# Editing a nanobody against Spo0M

Our target is sporulation-control protein Spo0M, from Bacillales: MLLRKYMSLLGIGSAQIDLALPKESYTAGEIIKGFFVIKGGTIDQKAKRIECDLVMTERSTGLEKIVATTTILSSKIIQSEKEYKISFTFKIPDTIQVSTEDISYHFKTRLSFNEGTASKDLDIIHII

Our starting nanobody, numbered sequentially along the chain: QLQLVESGGGLVQAGGSLRLSCTASGFTGTMGWFRQGPGKEREFVASITGDRLITYYADSVKGRFTISRDNAKNTLYLQMNSLKSEDTAVYYCATSLDPYIVTNDEDSYYYWGKGTRVTVSS

This is the structural model for those sequences.
Amino acid sequence: MLLRKYMSLLGIGSAQIDLALPKESYTAGEIIKGFFVIKGGTIDQKAKRIECDLVMTERSTGLEKIVATTTILSSKIIQSEKEYKISFTFKIPDTIQVSTEDISYHFKTRLSFNEGTASKDLDIIHII
Amino acid sequence: QLQLVESGGGLVQAGGSLRLSCTASGFTGTMGWFRQGPGKEREFVASITGDRLITYYADSVKGRFTISRDNAKNTLYLQMNSLKSEDTAVYYCATSLDPYIVTNDEDSYYYWGKGTRVTVSS
């Protein structure tokens, strides 16, 4: 295992992902149109998939529940120091509960690479 | 088989404006503009997805240039305002097959036009 490959397995110098959302608050059944920003790291990496989960957290119990998910399969090489913006479309479930002091939501984004590493991002939203 | 033909280049004074067009002969995914100045490597300018929802600009042109496309006419545009001498270059239209990704990665663009020359005089 090359030193750069080993560092990449630990997340050091790996490509980074961020989810760009148009606003902070949404309603049930709304379709969100945003995009992922992927910034290449210090080496070229082959992307395997992007997984984006809408996660509900109940603070009183510590419960986390995935309420909806989307997956983008990719075989694209993310070149070192290059930037990619990828369309993201996500439907808020029609049955979703509104946010309260006890119930909160965030998107959890995970970019996985063929070498087994992953890059992660979290984005808090409100359901109104 | 896909052909990209740029037009709209010319000589313009600094501070002026110019609009470039690029007409495609067939299906295009994401489209973009690159440029090559005298003695320089080709560099990314701007890119727009097939559905026009995402644009991406090089830092050197943000706020001055606007990319757009008319999919009914298979035509890509670049509105260039507040032109500087550093904008002097041959401008190339390029396209990829993937309509959902904008990138400054030149290797993602398969088809290229022959370019149109823009000269900005001081």
């Amino acid at each position: 295992m090359l030193l750069r490959k080993y560092m990449s397995l630990l997340g050091i110098g790996s490509a980074q992902i961020d989810l760009a959302l148009p606003k902070e608050s949404y309603t049930a059944g709304e379709i969100i149109k945003g995009f992922f920003v992927i910034k290449g790291g210090t080496i070229d990496q082959k992307a395997k998939r992007i997984e984006c989960d809408l996660v509900m957290t109940e603070r009183s119990t510590g419960l986390e529940k995935i309420v909806a998910t989307t997956t983008i399969l990719s075989s694209k090489i993310i070149q070192s120091e290059k930037e990619y913006k990828i369309s993201f479309t996500f439907k808020i479930p029609d049955t979703i509960q509104v946010s309260t002091e006890d119930i909160s939501y965030h998107f959890k984004t995970r970019l996985s690479f063929n070498e087994g590493t992953a890059s992660k991002d979290l984005d808090i939203i409100h359901i109104i | 088989q896909l052909q990209l033909v740029e037009s709209g280049g010319g000589l313009v004074q600094a501070g002026g404006s110019l609009r470039l067009s690029c007409t495609a002969s067939g299906f295009t995914g994401t489209m973009g503009w690159f440029r090559q100045g005298p003695g320089k490597e080709r560099e990314f300018v701007a890119s727009i997805t097939g559905d026009r929802l995402i644009t991406y600009y090089a830092d050197s042109v943000k706020g001055r240039f606007t990319i757009s496309r008319d999919n009914a006419k298979n035509t890509l545009y670049l509105q260039m305002n507040s032109l500087k001498s550093e904008d002097t270059a041959v401008y190339y239209c390029a396209t990829s097959l993937d309509p959902y990704i904008v990138t400054n990665d030149e290797d993602s663009y398969y088809y290229w036009g022959k370019g149109t020359r823009v000269t900005v005089s001081s």

Every structure and binding outcome here comes from computation, not from experiment.

## I54L, Y100R and V102L

We begin with I54L, Y100R and V102L together, which are predicted to impair binding severely. In the parent sequence, our running best, I54 of the CDR2 loop rests against target F35, K85, I86 and S87. In CDR3, Y100 and V102 form backbone hydrogen bonds with target S87 and K85, respectively, much as neighboring strands do. The variant has no reliable placement, and we cannot single out one edit as the cause.

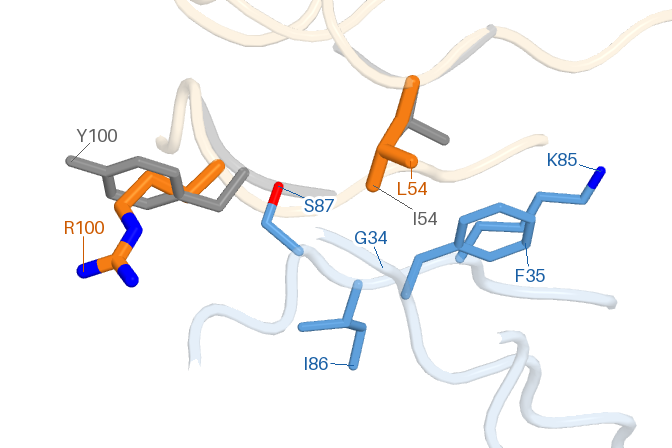
Y100R and I54L are overlaid on the parent pose near target F35, K85 and S87, with old side chains gray, new ones orange and target residues blue. Throughout, dashed lines are the polar contacts of just the one model drawn; only those that persist from model to model count as bonds in the text.

## Y100N

Next comes Y100N, which leaves predicted binding about the same. Asparagine keeps the backbone pairing with target S87 and adds a hydrogen bond to that residue, while binder I54 loses touch with target I86. The aromatic ring seems dispensable, probably because the backbone does the work here. We keep the parent sequence.

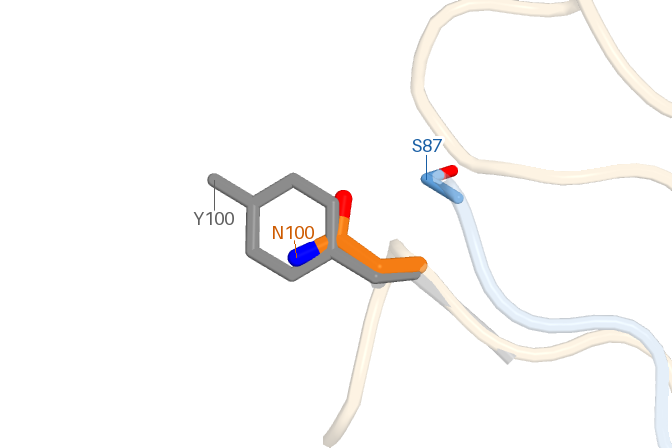
Here is Y100N beside target S87.

## N104D

With N104D, the nanobody is far less likely to bind, by the model. N104, in CDR3, hydrogen-bonds to the backbone of target E83, whereas the variant finds no convincing fit. Aspartate is similar in size but negative, so it may sit poorly near that glutamate in a loop that is already acidic.

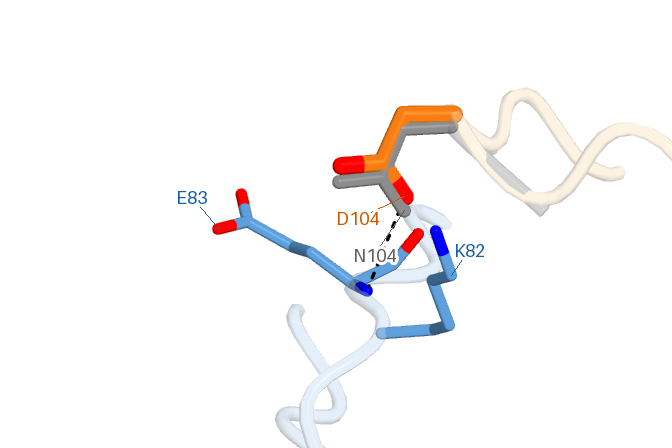
N104D appears with target K82 and E83.

## Y56T

Now take Y56T, at the end of CDR2. It is predicted to impair binding greatly. The tyrosine lies against target E83 and K85, and with threonine the model cannot settle on a complex. A short, branched side chain plausibly cannot cover those long target side chains as a ring does.

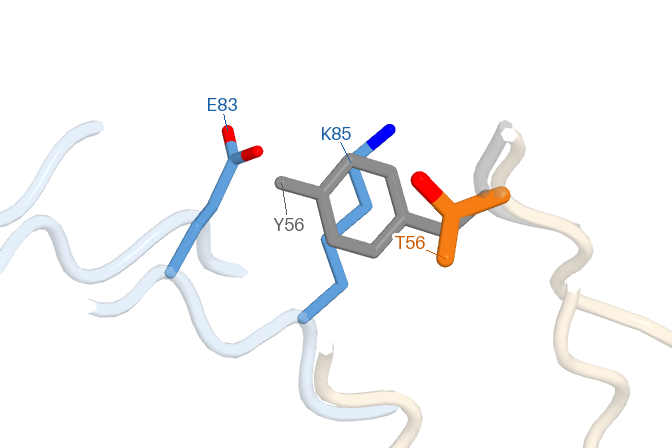
Y56T is shown with target E83 and K85.

## V102Q

V102Q makes the nanobody much less likely to bind, by the model. Valine both pairs with the backbone of target K85 and packs against that residue; glutamine yields no trustworthy arrangement. Valine favors an extended backbone, so it may help hold CDR3 in shape for pairing.

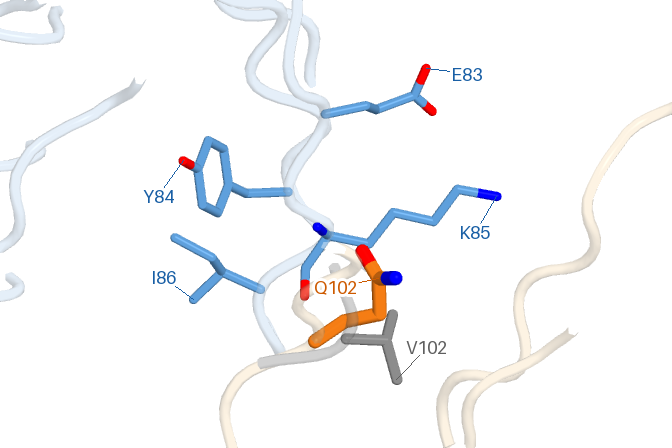
V102Q is laid onto the parent pose beside target E83, Y84, K85 and I86.

## S108I

Further along CDR3, S108I is predicted to improve binding. Serine's hydrogen bond to target K76 disappears, and isoleucine makes no lasting contact in its place. Elsewhere, binder N104 gains packing against target K82, while binder I54 loses it with target I86. These contacts do not clearly explain the gain, but the serine bond is evidently expendable. We carry S108I forward.

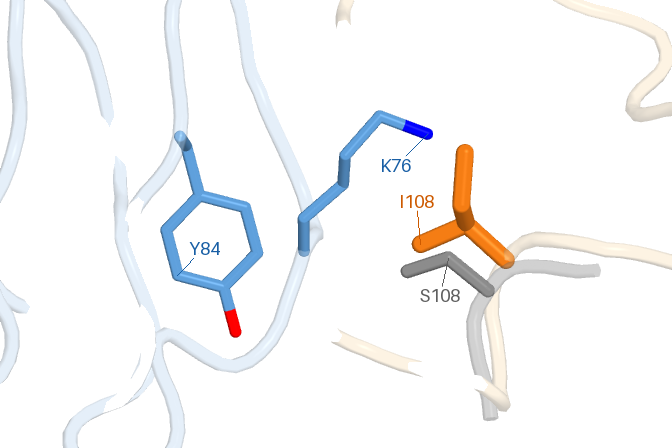
Here is S108I with target K76 and Y84.

## N104D on the S108I background

On this new parent sequence, N104D is predicted to impair binding sharply. Asparagine here leans on target K82 and bonds to the backbone of target E83, but the aspartate variant cannot be placed with confidence. So S108I does not make the extra charge acceptable.

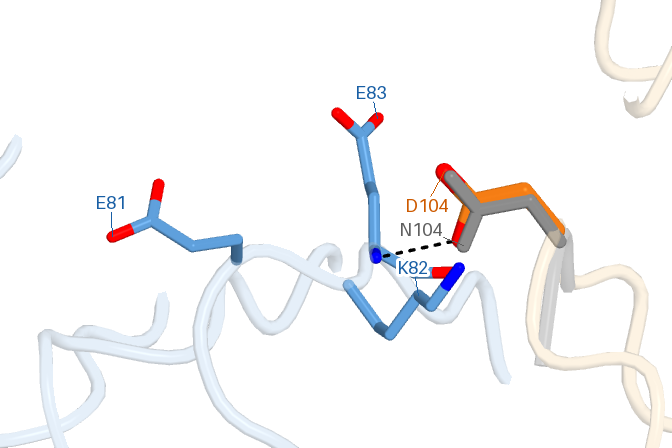
N104D is drawn near target E81, K82 and E83.

## T49S

Back in CDR2, T49S makes the nanobody more likely to bind, by the model. Neither threonine nor serine holds a steady contact with the target. However, the backbone of binder T55 gains a hydrogen bond to target K85, while binder V102 and N104 stop packing against target K85 and K82, respectively. Perhaps removing a methyl group lets the loop settle differently. T49S joins the parent sequence.

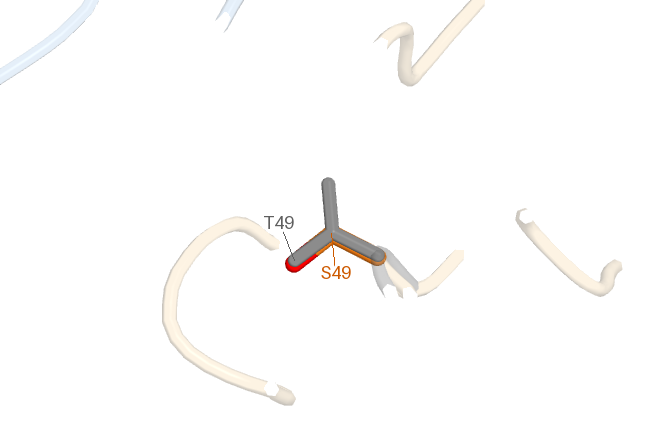
T49S is shown with no target residue close enough to draw.

## N104D on the T49S and S108I background

We add N104D to that parent sequence, and the variant is far less likely to bind, by the model. This time aspartate keeps asparagine's hydrogen bond to the backbone of target E83, and binder I108 even gains contact with target K76. The contacts do not explain the loss, though charge remains a possible cause.

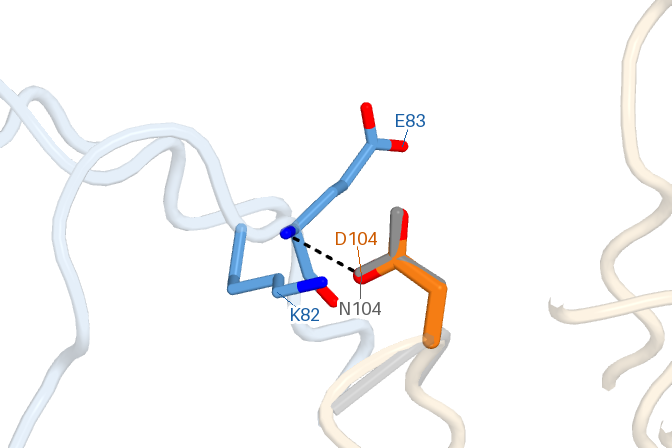
Here we see N104D beside target K82 and E83.

## G50A, Y100N and N104D

Combining G50A, Y100N and N104D is predicted to impair binding heavily. In the parent sequence, G50 has no steady partner, Y100 pairs with and touches target S87, and N104 bonds to target E83. No dependable complex emerges for the variant. N104D is a suspect, since it is harmful alone on this background, but alanine could also restrict a turn that needs glycine.

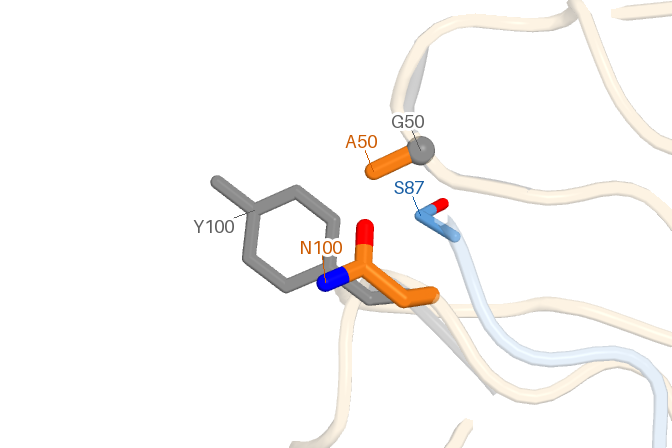
Y100N and G50A are overlaid on the parent pose, with target S87 drawn.

## L53S, Y100E and T103E

The variant with L53S, Y100E and T103E is much less likely to bind, by the model. Binder L53 only grazes target K33, but Y100 pairs with target S87, and T103 bonds to the backbone of target E83 while nestling against target Y84. After the edits, the placement is uncertain. Two more negative charges in CDR3 may be costly, although we cannot separate the effects.

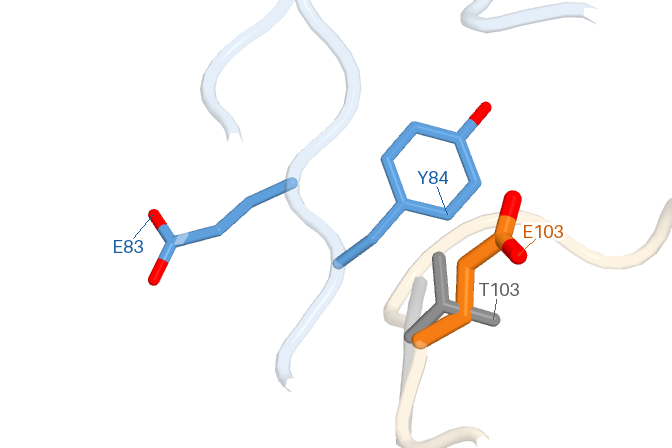
T103E is laid onto the parent pose near target E83 and Y84.

## L53G, I54F and N104D

Together, L53G, I54F and N104D are predicted to impair binding severely. The original residues brush target K33, pack against target F35, K85 and S87, and bond to target E83, respectively. The variant offers no reliable contacts to compare. Glycine might loosen CDR2 and phenylalanine might crowd it, but N104D could account for the loss by itself.

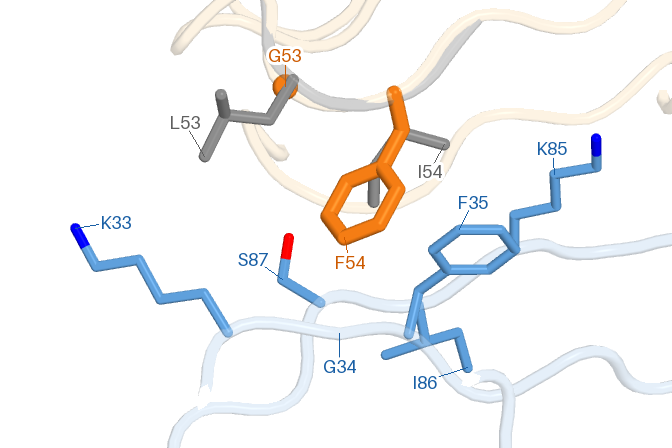
I54F and L53G are overlaid on the parent pose by target K33, F35, K85 and S87.

## L97R, Y100N and N104D

With L97R, Y100N and N104D, the nanobody is more likely to bind, by the model. Position 97 has no steady target contact before or after. N100 preserves the tyrosine's contacts with target S87, and D104 keeps the bond to target E83 while adding packing against target K82. Binder Y56 also gains a hydrogen bond to target E83.

Notice that the same Y100N and N104D pair fares badly with G50A in place of L97R. Arginine may offset the added negative charge or reshape CDR3, but no variant tests L97R alone. All three edits enter the parent sequence.

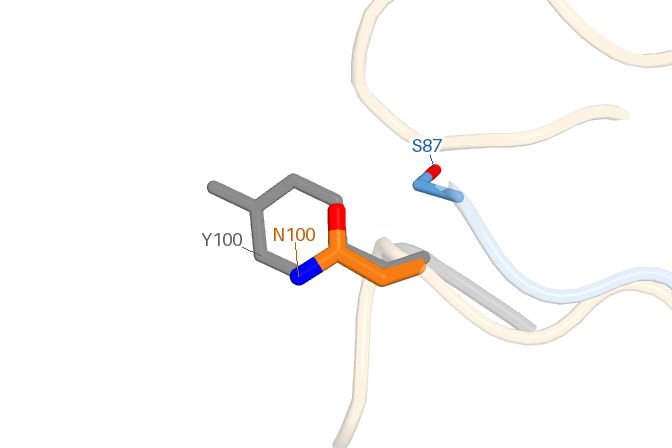
Y100N is shown next to target S87.

## I54Q

Turning to I54Q, we find it is predicted to impair binding greatly. Isoleucine sits against target F35, K85 and S87, and glutamine leaves the model without a clear fit. A polar amide is probably a poor partner for the phenylalanine ring and the hydrocarbon stem of the lysine.

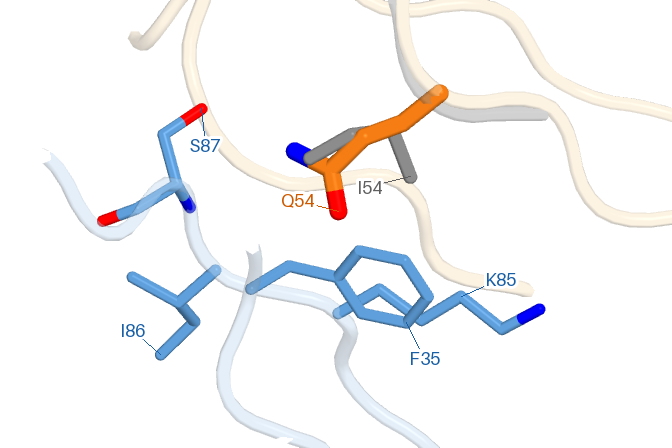
I54Q is laid onto the parent pose among target F35, K85, I86 and S87.

## Y56R

Y56R leaves the nanobody far less likely to bind, by the model. Tyrosine now hydrogen-bonds to target E83 as well as lying against it and target K85; arginine gives no credible complex. You might expect a salt bridge to the glutamate, but the lysine is close too. Since threonine also fares badly here, the ring itself probably matters.

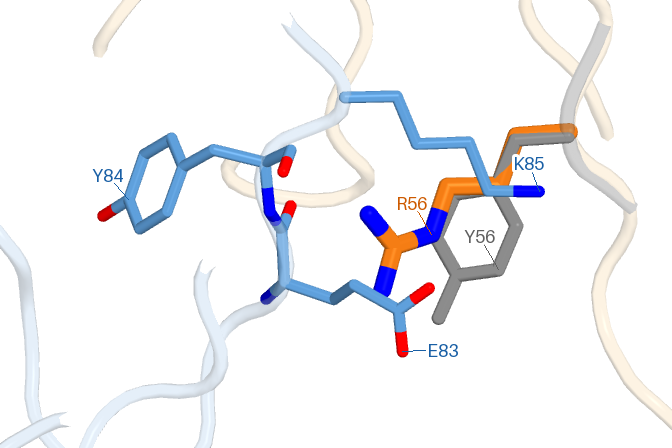
Y56R is overlaid on the parent pose beside target E83, Y84 and K85.

## I101T

In CDR3, I101T is predicted to impair binding sharply. Isoleucine packs against target K76, Y84 and I86, whereas threonine touches target K85 instead. The smaller, more polar side chain apparently cannot hold that largely nonpolar patch.

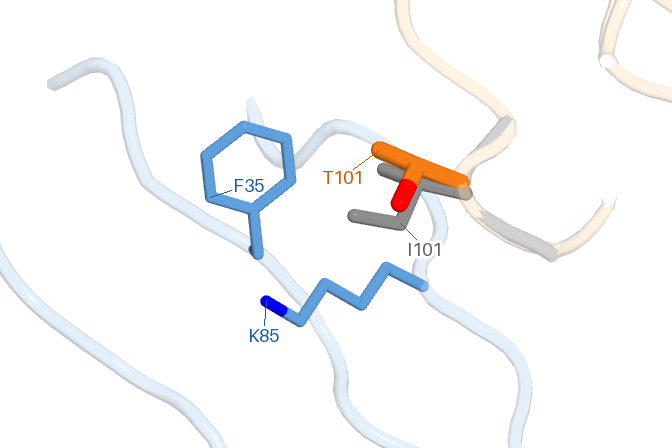
I101T appears near target F35 and K85, with the old binder laid onto the new pose.

## I101Q, D104S and D105A

Changing three residues with I101Q, D104S and D105A gives a variant much less likely to bind, by the model. In the parent sequence, I101 covers the patch we just met, D104 engages target K82 and E83, and D105 hydrogen-bonds to target Q79 and Y84 while also touching target K82. The variant has no secure placement. Glutamine is polar and alanine's side chain cannot hydrogen-bond, so several losses may add up.

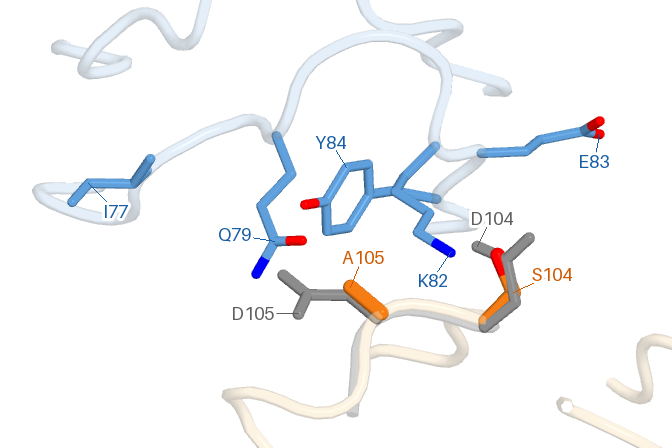
D105A and D104S are shown with target Q79, K82, E83 and Y84.

## T103W

T103W is predicted to impair binding heavily. Threonine bonds to the backbone of target E83 and tucks against target Y84, while tryptophan produces no convincing arrangement. Its large ring probably lacks room where the two backbones run so close. The parent sequence stays.

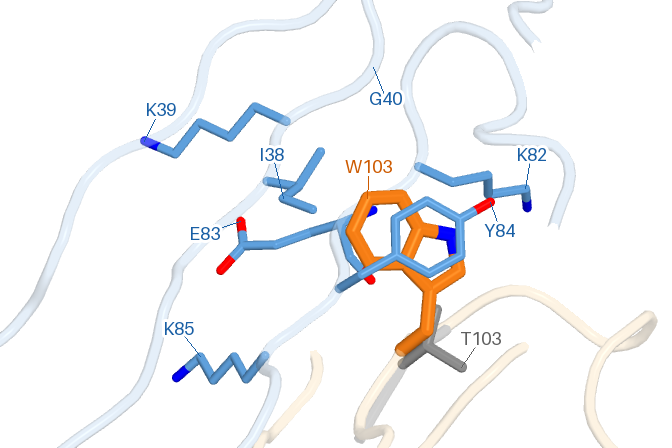
T103W is overlaid on the parent pose near target residues including I38, K39, E83 and Y84.

## T49S, L97R, Y100N, N104D and S108I together

Our best design carries these five edits and is far more likely to bind than the starting nanobody, by the model, with a confidently predicted interface.

Its sequence is: QLQLVESGGGLVQAGGSLRLSCTASGFTGTMGWFRQGPGKEREFVASISGDRLITYYADSVKGRFTISRDNAKNTLYLQMNSLKSEDTAVYYCATSRDPNIVTDDEDIYYYWGKGTRVTVSS

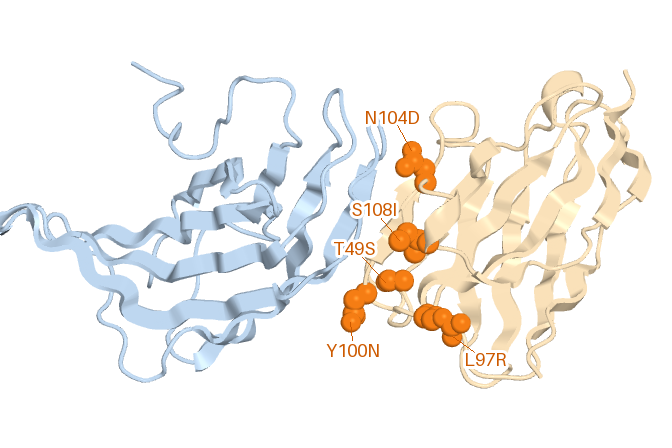
The whole final complex has the target in pale blue, the binder in pale orange and the side chains that differ from the start as orange spheres.

So what does Spo0M want from a binder? The predictions favor a CDR3 that runs along the target strand from E83 to S87, with binder positions 100 and 102 pairing through their backbones. Position 100 accepts tyrosine or asparagine, while 102 does better with valine than with glutamine.

Around that pairing, they favor branched, nonpolar side chains at binder 54 and 101, against target F35 and the target Y84 and I86 patch, respectively. They also favor tyrosine at binder 56 across target E83 and K85, and a compact threonine at binder 103. The polar contacts worth preserving include binder D105 with target Q79 and Y84, binder D107 with target Q79, and the backbone of binder T55 with target K85, though none is tested in isolation.

In the binder, the predictions argue against polar replacements at 54, 101 and 102, losing the ring at 56, and bulk at 103. Extra negative charge in CDR3 calls for caution, since aspartate at 104 is tolerated only alongside both R97 and N100. And as T49S and S108I show, residues with no steady target contact can still improve predicted binding.